# Substitutions in a minibinder against a Rhizobiaceae nucleic acid binding protein

The target was a nucleic acid binding protein from Rhizobiaceae.

Target sequence: MLKGHALFAVALVFASTVAAQENPYPGRPGLAYPEATPEETASCSDLEKTVSGFNPPVEERVDLWASGPITMVETDKVLWYVAICALPGARVLCVTYSENGMKVGDMVTVRGAMRVQDAHHIVLDPCLASRD

Starting minibinder, 90 residues: MILSEEEFDEFIKKLFDKYSKKYMEVFFEVLGIEPSEDTYDRFLFHIYYSLVRDAMREKGELGEDEELNPDEFSTEELKEKLKEYIKENQ

Co-folded model of the target and the binder:
Amino acid sequence: MLKGHALFAVALVFASTVAAQENPYPGRPGLAYPEATPEETASCSDLEKTVSGFNPPVEERVDLWASGPITMVETDKVLWYVAICALPGARVLCVTYSENGMKVGDMVTVRGAMRVQDAHHIVLDPCLASRD
Amino acid sequence: MILSEEEFDEFIKKLFDKYSKKYMEVFFEVLGIEPSEDTYDRFLFHIYYSLVRDAMREKGELGEDEELNPDEFSTEELKEKLKEYIKENQ
């Protein structure tokens, strides 16, 4: 029985979402190449697994797609600062461009260029957010 | 039509100075990140993004609740696109 090997998925006949590929970051939910959609988004409970020990080269852009409840919304009228999930786990700061009716407690999916500050603080900048 | 580079740079600098304070506060107070050249370059990107998005909305090229995909543009591409919109509005 094969374990830990990358599996090749045959493209689905009807899906225009064939951008989903082999997971280049195995064992790390939510990570993707830029312009790709990952096979799964990271939940709040996934985030520690996603970022633990992850040290890509500085020039390598890696995107995170994560879903969770909004815990902070702030703005300076140019940007919106939306945080999802909560400490003591990991918190994701999404630096984005509009409120889109989002408020604390809403479930959203955020995606963007990931920068890991530490195991508990993740920044997506630039970032887009959508309500689930 | 050619825009004065100095006039454009002064306009952008005023916006940067006015709005970057909150951006830095969020990064420092929430995340403990100290500013770097990359931090300032990211904020510059956001200024250009916001201005281009607003111009596109005013012209009906983007819906009021729609966003551009930031992944489709570099900072320089947004800067040049903004200059085109300014030229069209003169």
């Amino acid at each position: 029985m094969l374990k830990g090997h990358a599996l090749f998925a045959v493209a689905l006949v009807f899906a225009s979402t064939v951008a989903a590929q082999e997971n280049p970051y195995p064992g790390r939910p939510g990570l993707a190449y830029p312009e790709a959609t990952p096979e799964e988004t990271a939940s709040c409970s996934d985030l520690e697994k996603t970022v633990s020990g992850f040290n890509p080269p500085v020039e390598e852009r890696v995107d995170l797609w994560a879903s969770g409840p909004i815990t902070m919304v702030e703005t300076d009228k140019v940007l919106w600062y939306v945080a999802i999930c909560a400490l003591p786990g990991a918190r994701v700061l999404c630096v984005t461009y509009s409120e889109n009716g989002m408020k604390v407690g809403d479930m959203v999916t955020v995606r963007g260029a990931m920068r890991v500050q530490d195991a508990h603080h993740i920044v997506l900048d630039p970032c887009l957010a959508s309500r689930d | 039509m050619i825009l004065s580079e100095e006039e454009f740079d002064e306009f952008i600098k005023k916006l940067f100075d006015k709005y970057s304070k909150k951006y830095m506060e969020v990064f420092f107070e929430v995340l403990g990140i100290e500013p770097s050249e990359d931090t300032y370059d990211r904020f510059l990107f956001h200024i250009y993004y916001s201005l281009v998005r607003d111009a596109m909305r005013e012209k009906g090229e983007l819906g009021e609740d729609e966003e551009l995909n930031p992944d489709e543009f570099s900072t320089e591409e947004l800067k040049e696109k903004l200059k085109e919109y300014i030229k069209e509005n003169q």

All structures and outcomes described here were predicted by computation, so experiments might show something different.

## Variant 1: E72S

The substitution E72S left predicted binding essentially unchanged. Binder position 72 lay in a loop, where neither glutamate nor serine kept a consistent contact with the target, so removing the charge apparently cost the interface nothing. The starting design remained the template, meaning the best design so far and the basis for the next variant.

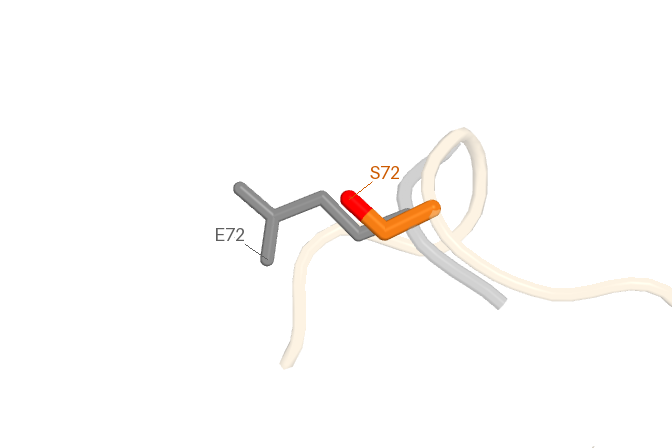
E72S is shown with the old side chain in gray and the new one in orange; target residues are blue in close-ups, but none is near enough to appear here. In every panel, a dashed line is a polar contact in that particular model; a bond that most other predictions lack is treated as absent in the text.

## Variant 2: Y23F

Y23F, in the binder's first helix, was inferior by the score. In the template, Y23 rested against target L79, Y81 and V95, with a backbone hydrogen bond to Y81 and a hydrogen bond to target D125. Phenylalanine retained the ring but lacked the hydroxyl, which suggested that the bond to D125 mattered. The variant could not be placed reliably on the target, however, so there were no new contacts to check that idea against. Y23 was kept.

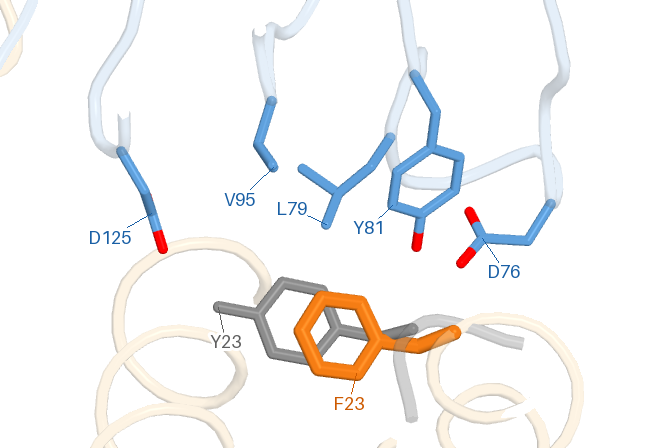
Y23F is shown with target D76, L79, Y81, V95 and D125.

## Variant 3: P70L

With the loop substitution P70L, the design was about level with the template by the score. Proline had lain against target Y97, P126 and L128, whereas leucine met P126, C127 and L128. Next door, binder D71 gained packing against target E35 and a hydrogen bond to its backbone. The loop seemed to have traded one set of contacts for another of similar worth, and proline stayed.

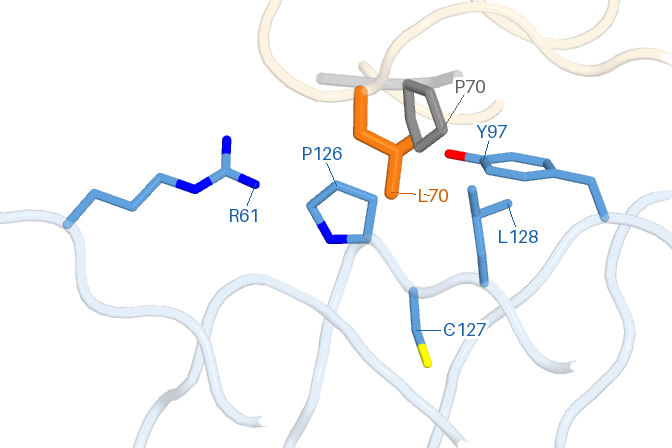
P70L appears beside target R61, Y97, P126, C127 and L128.

## Variant 4: N69D

N69D was predicted neither to strengthen nor to weaken binding. It put a negative charge into a binder loop with little change in side-chain shape. Neither asparagine nor aspartate engaged the target steadily, which probably explained the indifference. The substitution was not carried forward.

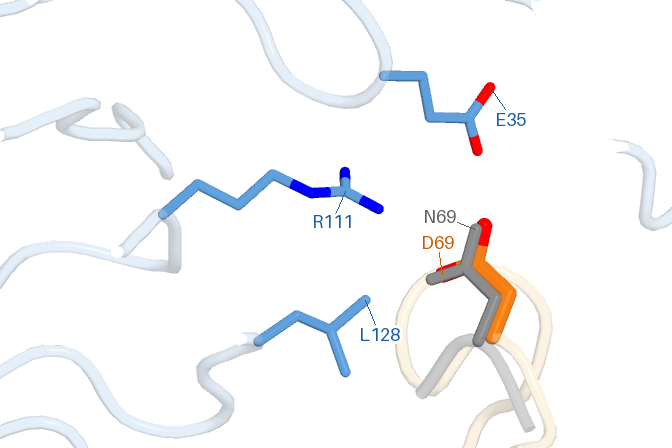
N69D is drawn with target E35, R111 and L128.

## Variant 5: E67Q

The score hardly distinguished E67Q from the template. The binder's loop glutamate had formed a hydrogen bond with target S98 and leaned on L128, while the neutral glutamine only grazed target Y97 and S98. Since those interactions could be given up without a clear penalty, they probably contributed little. The template kept E67.

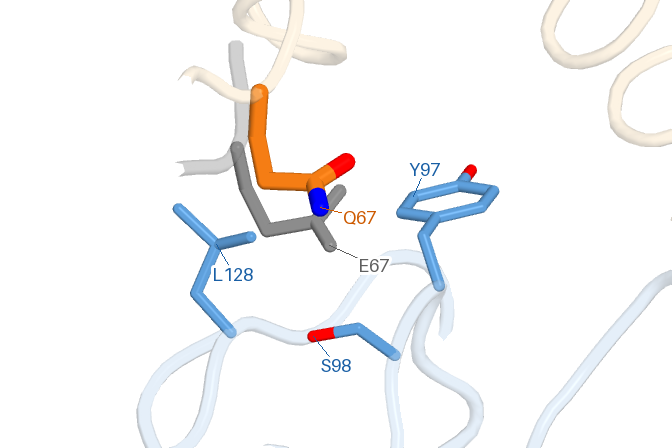
E67Q is shown near target Y97, S98 and L128.

## Variant 6: R42Y

In the binder's second helix, R42Y was predicted to weaken binding. Arginine had packed against target D125 and donated a hydrogen bond to its backbone, although it also sat near the like charge of target R115. Tyrosine removed that possible repulsion, yet the variant had no dependable modelled position on the target. A flexible, positive side chain plausibly suited the acidic D125 better than a rigid, neutral ring did. R42 was retained.

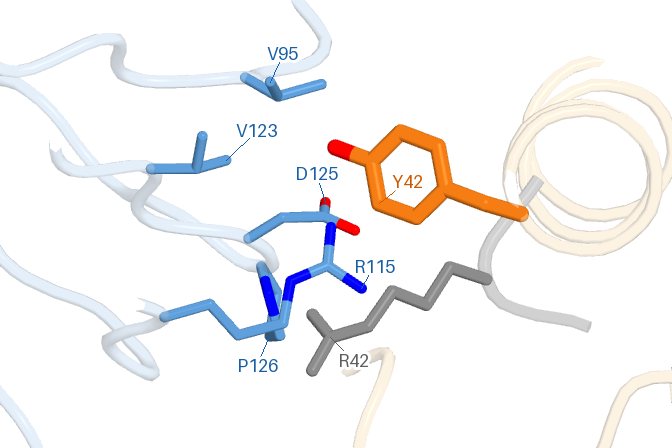
R42Y appears with target V95, R115, V123, D125 and P126.

## Variant 7: N69Y

N69Y made no appreciable difference to predicted binding. Where the loop asparagine had made no lasting contact, the larger tyrosine just reached target R111 and L128. Binder R42 also ceased to lie close to target R115, with no evident benefit. Together with N69D, this suggested that position 69 was too peripheral for either charge or bulk to count, and the template was left alone.

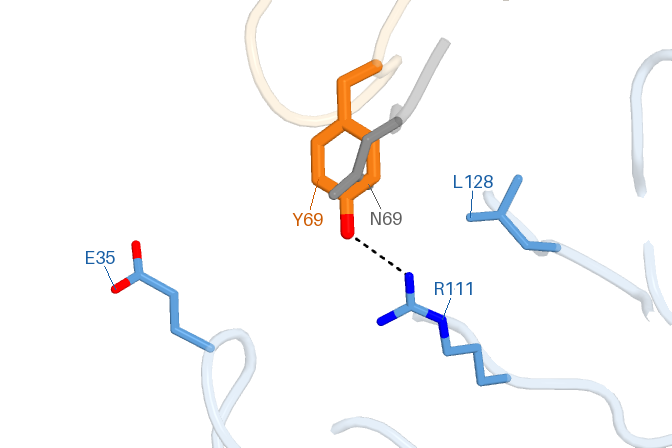
N69Y is shown alongside target E35, R111 and L128.

## Variant 8: G32E

The G32E variant was neither superior nor inferior by the score. The glycine, in the loop after the binder's first helix, had no stable contact with the target, and glutamate only brushed target L87 and H121. The loop appeared to have room for a side chain, but this one found no useful partner. Glycine stayed.

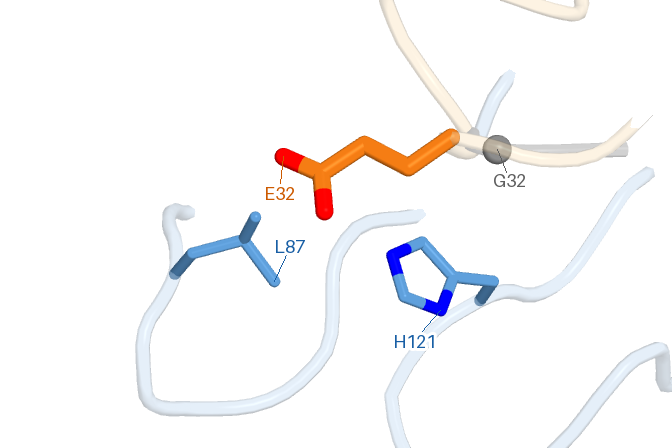
G32E is shown with target L87 and H121, with the old binder laid onto the new pose.

## Variant 9: F43Y

F43Y, in the binder's second helix, was predicted to strengthen binding. Phenylalanine had packed against target L79. Tyrosine preserved that contact and added a hydrogen bond to target D76. The likely reason for the gain was that the ring still covered the hydrophobic leucine while its new hydroxyl reached a nearby carboxylate, adding a polar interaction at no cost in packing. This variant became the template.

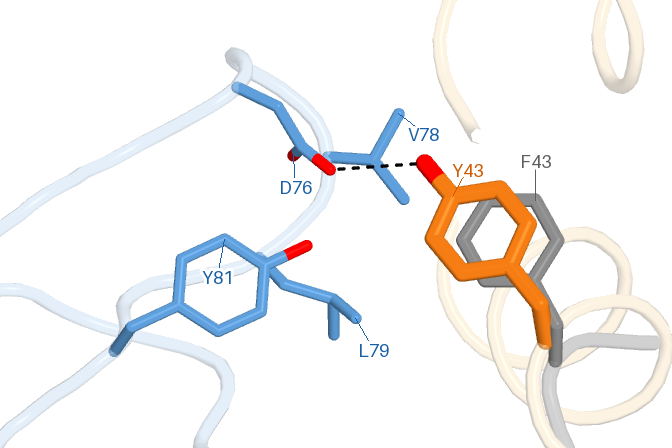
F43Y is drawn among target D76, V78, L79 and Y81.

## Variant 10: D71N

On the template carrying Y43, D71N left predicted binding about where it had been. The loop aspartate had formed a salt bridge with target R61 while lying near the negative target D63. Asparagine held R61 through a hydrogen bond, so the loss of charge attraction may have been offset by relief from repulsion.

Contacts also shifted farther away. Binder K22 gained target Y81, and binder L31 moved from target H121 to Q117, where it packed and made a backbone hydrogen bond. Binder V26 and F27 lost target L93 and V123, respectively. These changes brought no net advantage, and D71 was kept.

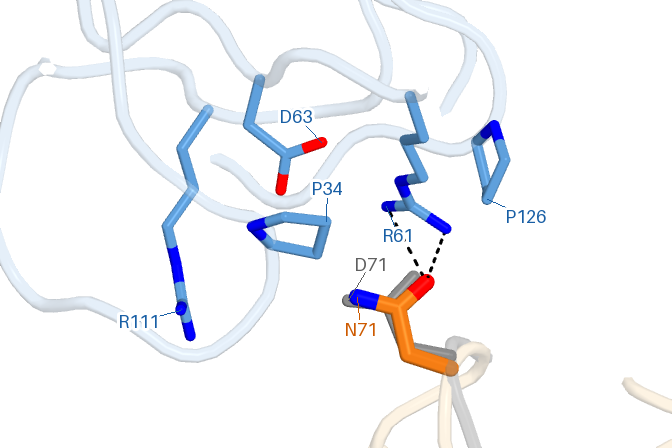
D71N appears with target P34, R61, D63, R111 and P126.

## Variant 11: E29R

E29R was far superior to the template by the score. The glutamate, in the binder's first helix, had made no regular contact with the target, whereas arginine formed a salt bridge with E74 on a target strand. Reversing the charge thus placed a long, positive side chain within reach of an acidic partner, the most plausible source of the large gain.

Elsewhere, binder K22 picked up target Y81, and binder R42 gained a hydrogen bond to the backbone of target D125. Less favorably, binder E25 came near the like charge of target E74, and binder P70 lost target L128. The variant became the template, now carrying R29 and Y43.

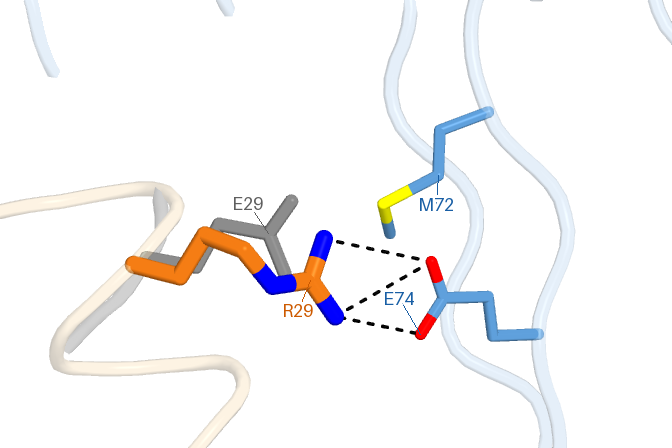
E29R is shown with target M72 and E74.

## Variant 12: Y23F

Made on this newer template, Y23F was again predicted to weaken binding. Binder Y23 had contacted target L79, Y81 and D125, with a hydrogen bond to D125, and phenylalanine kept only the packing against Y81. Binder K22 also lost target Y81, and binder F27 lost target V95.

Binder R42 gained a salt bridge with target D125, and binder E25 no longer lay near target E74, but these changes evidently did not make up the deficit. Both Y23F results fitted the idea that the hydroxyl helped seat the first helix in these templates. Tyrosine stayed.

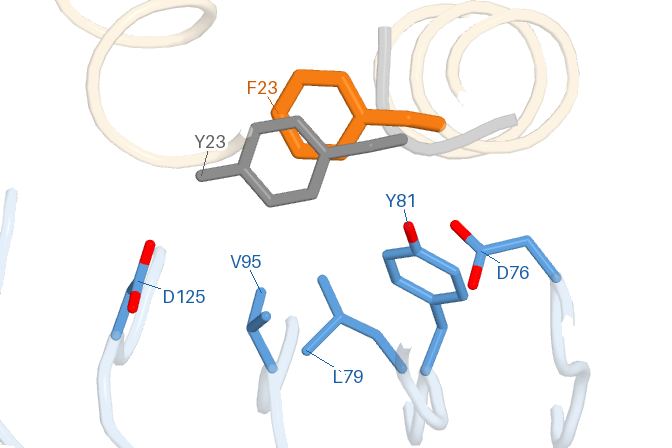
Y23F is drawn beside target D76, L79, Y81, V95 and D125.

## Variant 13: E67D

Shortening a loop side chain through E67D had little effect by the score. In this template, binder E67 only skimmed target Y97 and S98, while aspartate made a hydrogen bond to S98. Gaining that bond mattered as little as losing it had with E67Q, perhaps because water competed well for these polar groups. The substitution was not adopted.

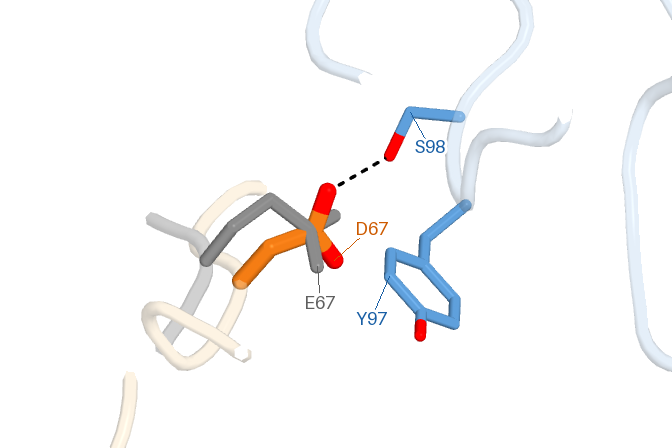
E67D appears next to target Y97 and S98.

## Variant 14: F27L

Predicted binding held roughly steady with F27L in the binder's first helix. Phenylalanine had spanned target L93, V95, V123 and D125, but the smaller leucine reached only L93. Meanwhile, binder L31, I33 and E67 gained packing against target I122, V123 and Y97, respectively. These new contacts may have compensated for the missing ring. With no advantage shown, the template kept F27.

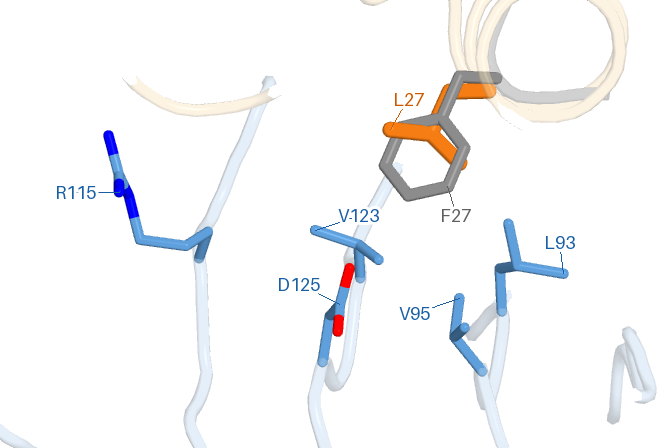
F27L is shown with target L93, V95, R115, V123 and D125.

## Variant 15: H46Y

H46Y, in the binder's second helix, proved superior by the score. Histidine had packed against target L79, Y97 and P126 and formed hydrogen bonds with Y97 and D125. Tyrosine lay against L79 and D125 and kept a hydrogen bond to D125. Binder R42 gained packing and a salt bridge with that same aspartate, and binder V26 reached target M72.

There were losses too: binder Y23 gave up its hydrogen bond to target D125, binder K22 its packing against target E74, and binder D38 its salt bridge with target R115. Y46 and R42 together may have suited D125 better than the earlier arrangement, but such mixed changes did not settle the cause. Y46 joined R29 and Y43 in the template.

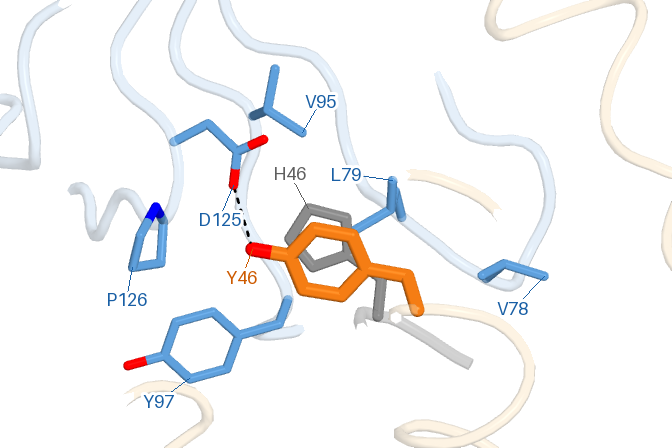
H46Y is drawn among target V78, L79, V95, Y97, D125 and P126.

## Variant 16: R42S

R42S was predicted to weaken binding greatly. The arginine on the binder's second helix had lain against target D125 and formed a salt bridge with it. No trustworthy arrangement of the complex emerged with serine, so its contacts could not be described. Since both a large and a small neutral replacement had now fared poorly, arginine's combination of charge and reach was the likely requirement. The template kept R42.

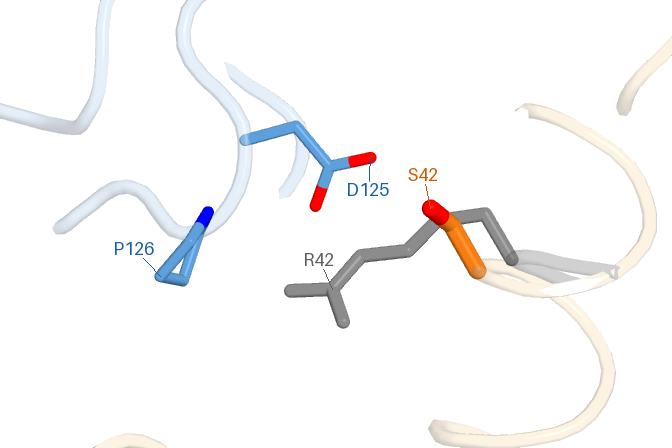
R42S appears with target D125 and P126.

## Variant 17: D71K

The charge reversal D71K was inferior by the score. The binder's loop aspartate had formed a salt bridge with target R61. Lysine instead bridged to target E35 and D63 and touched P126, but it brought a positive charge close to R61, and binder R42 lost its packing against target D125. Given that neutral asparagine had been tolerated, repulsion from R61 or the disturbance at R42 seemed a likelier cause than the loss of the negative charge alone. D71 was retained.

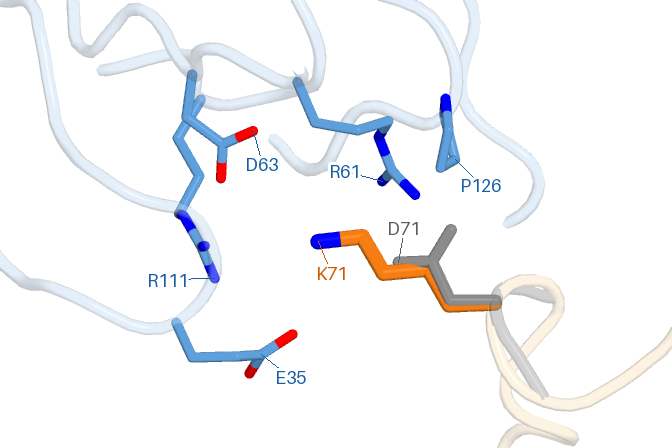
D71K is shown with target E35, R61, D63, R111 and P126.

## The final design

The best design overall was variant 15, which carried E29R, F43Y and H46Y. It was far superior to the starting design by the score, and its interface was predicted with confidence.

Final sequence: MILSEEEFDEFIKKLFDKYSKKYMEVFFRVLGIEPSEDTYDRYLFYIYYSLVRDAMREKGELGEDEELNPDEFSTEELKEKLKEYIKENQ

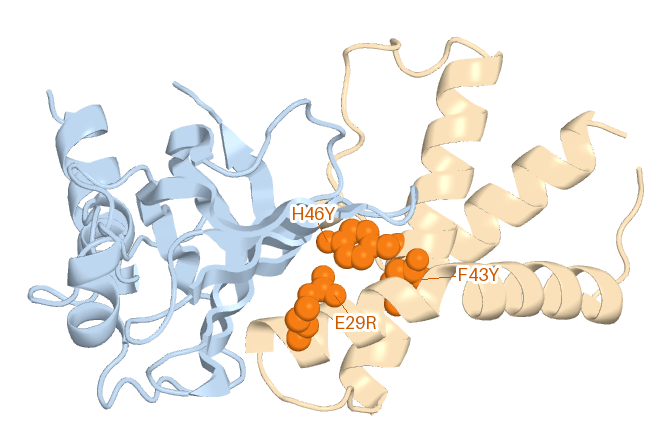
The whole final complex is shown with the target in pale blue, the binder in pale orange and the side chains that differ from the start as orange spheres.

## What the predictions favored against this target

The predictions favored a pair of helices that covered the target's hydrophobic residues and offered partners to the acidic ones beside them. From the binder's first helix, Y19, Y23, V26, F27, V30 and L31 covered a surface formed by target M72, V78, L79, Y81, L93, V95 and V123. From the second, I47 and Y49 met target V78 and Y97. Most of these binder positions were never varied, so their roles rested on the modelled contacts alone. Position 27 accepted either phenylalanine or leucine.

The clearest preferences lay opposite the target's acids. Target E74 favored arginine at binder position 29, alongside the salt bridge from binder K22. Target D76 favored tyrosine at position 43, which could donate a hydrogen bond while covering target L79. Target D125 was best served by arginine at position 42 and tyrosine at position 46. Tyrosine was also preferred to phenylalanine at position 23, although that comparison was not repeated after H46Y, when the bond from Y23 to D125 disappeared.

The predictions argued against replacing binder R42 with a neutral side chain, removing the hydroxyl of binder Y23, or putting a positive charge at position 71 near target R61, where aspartate and asparagine both served. The substitutions tried at binder loop positions 32, 67, 69, 70 and 72 made little difference. Every predicted gain came from a helix position where a positive or hydroxyl-bearing side chain faced a target carboxylate.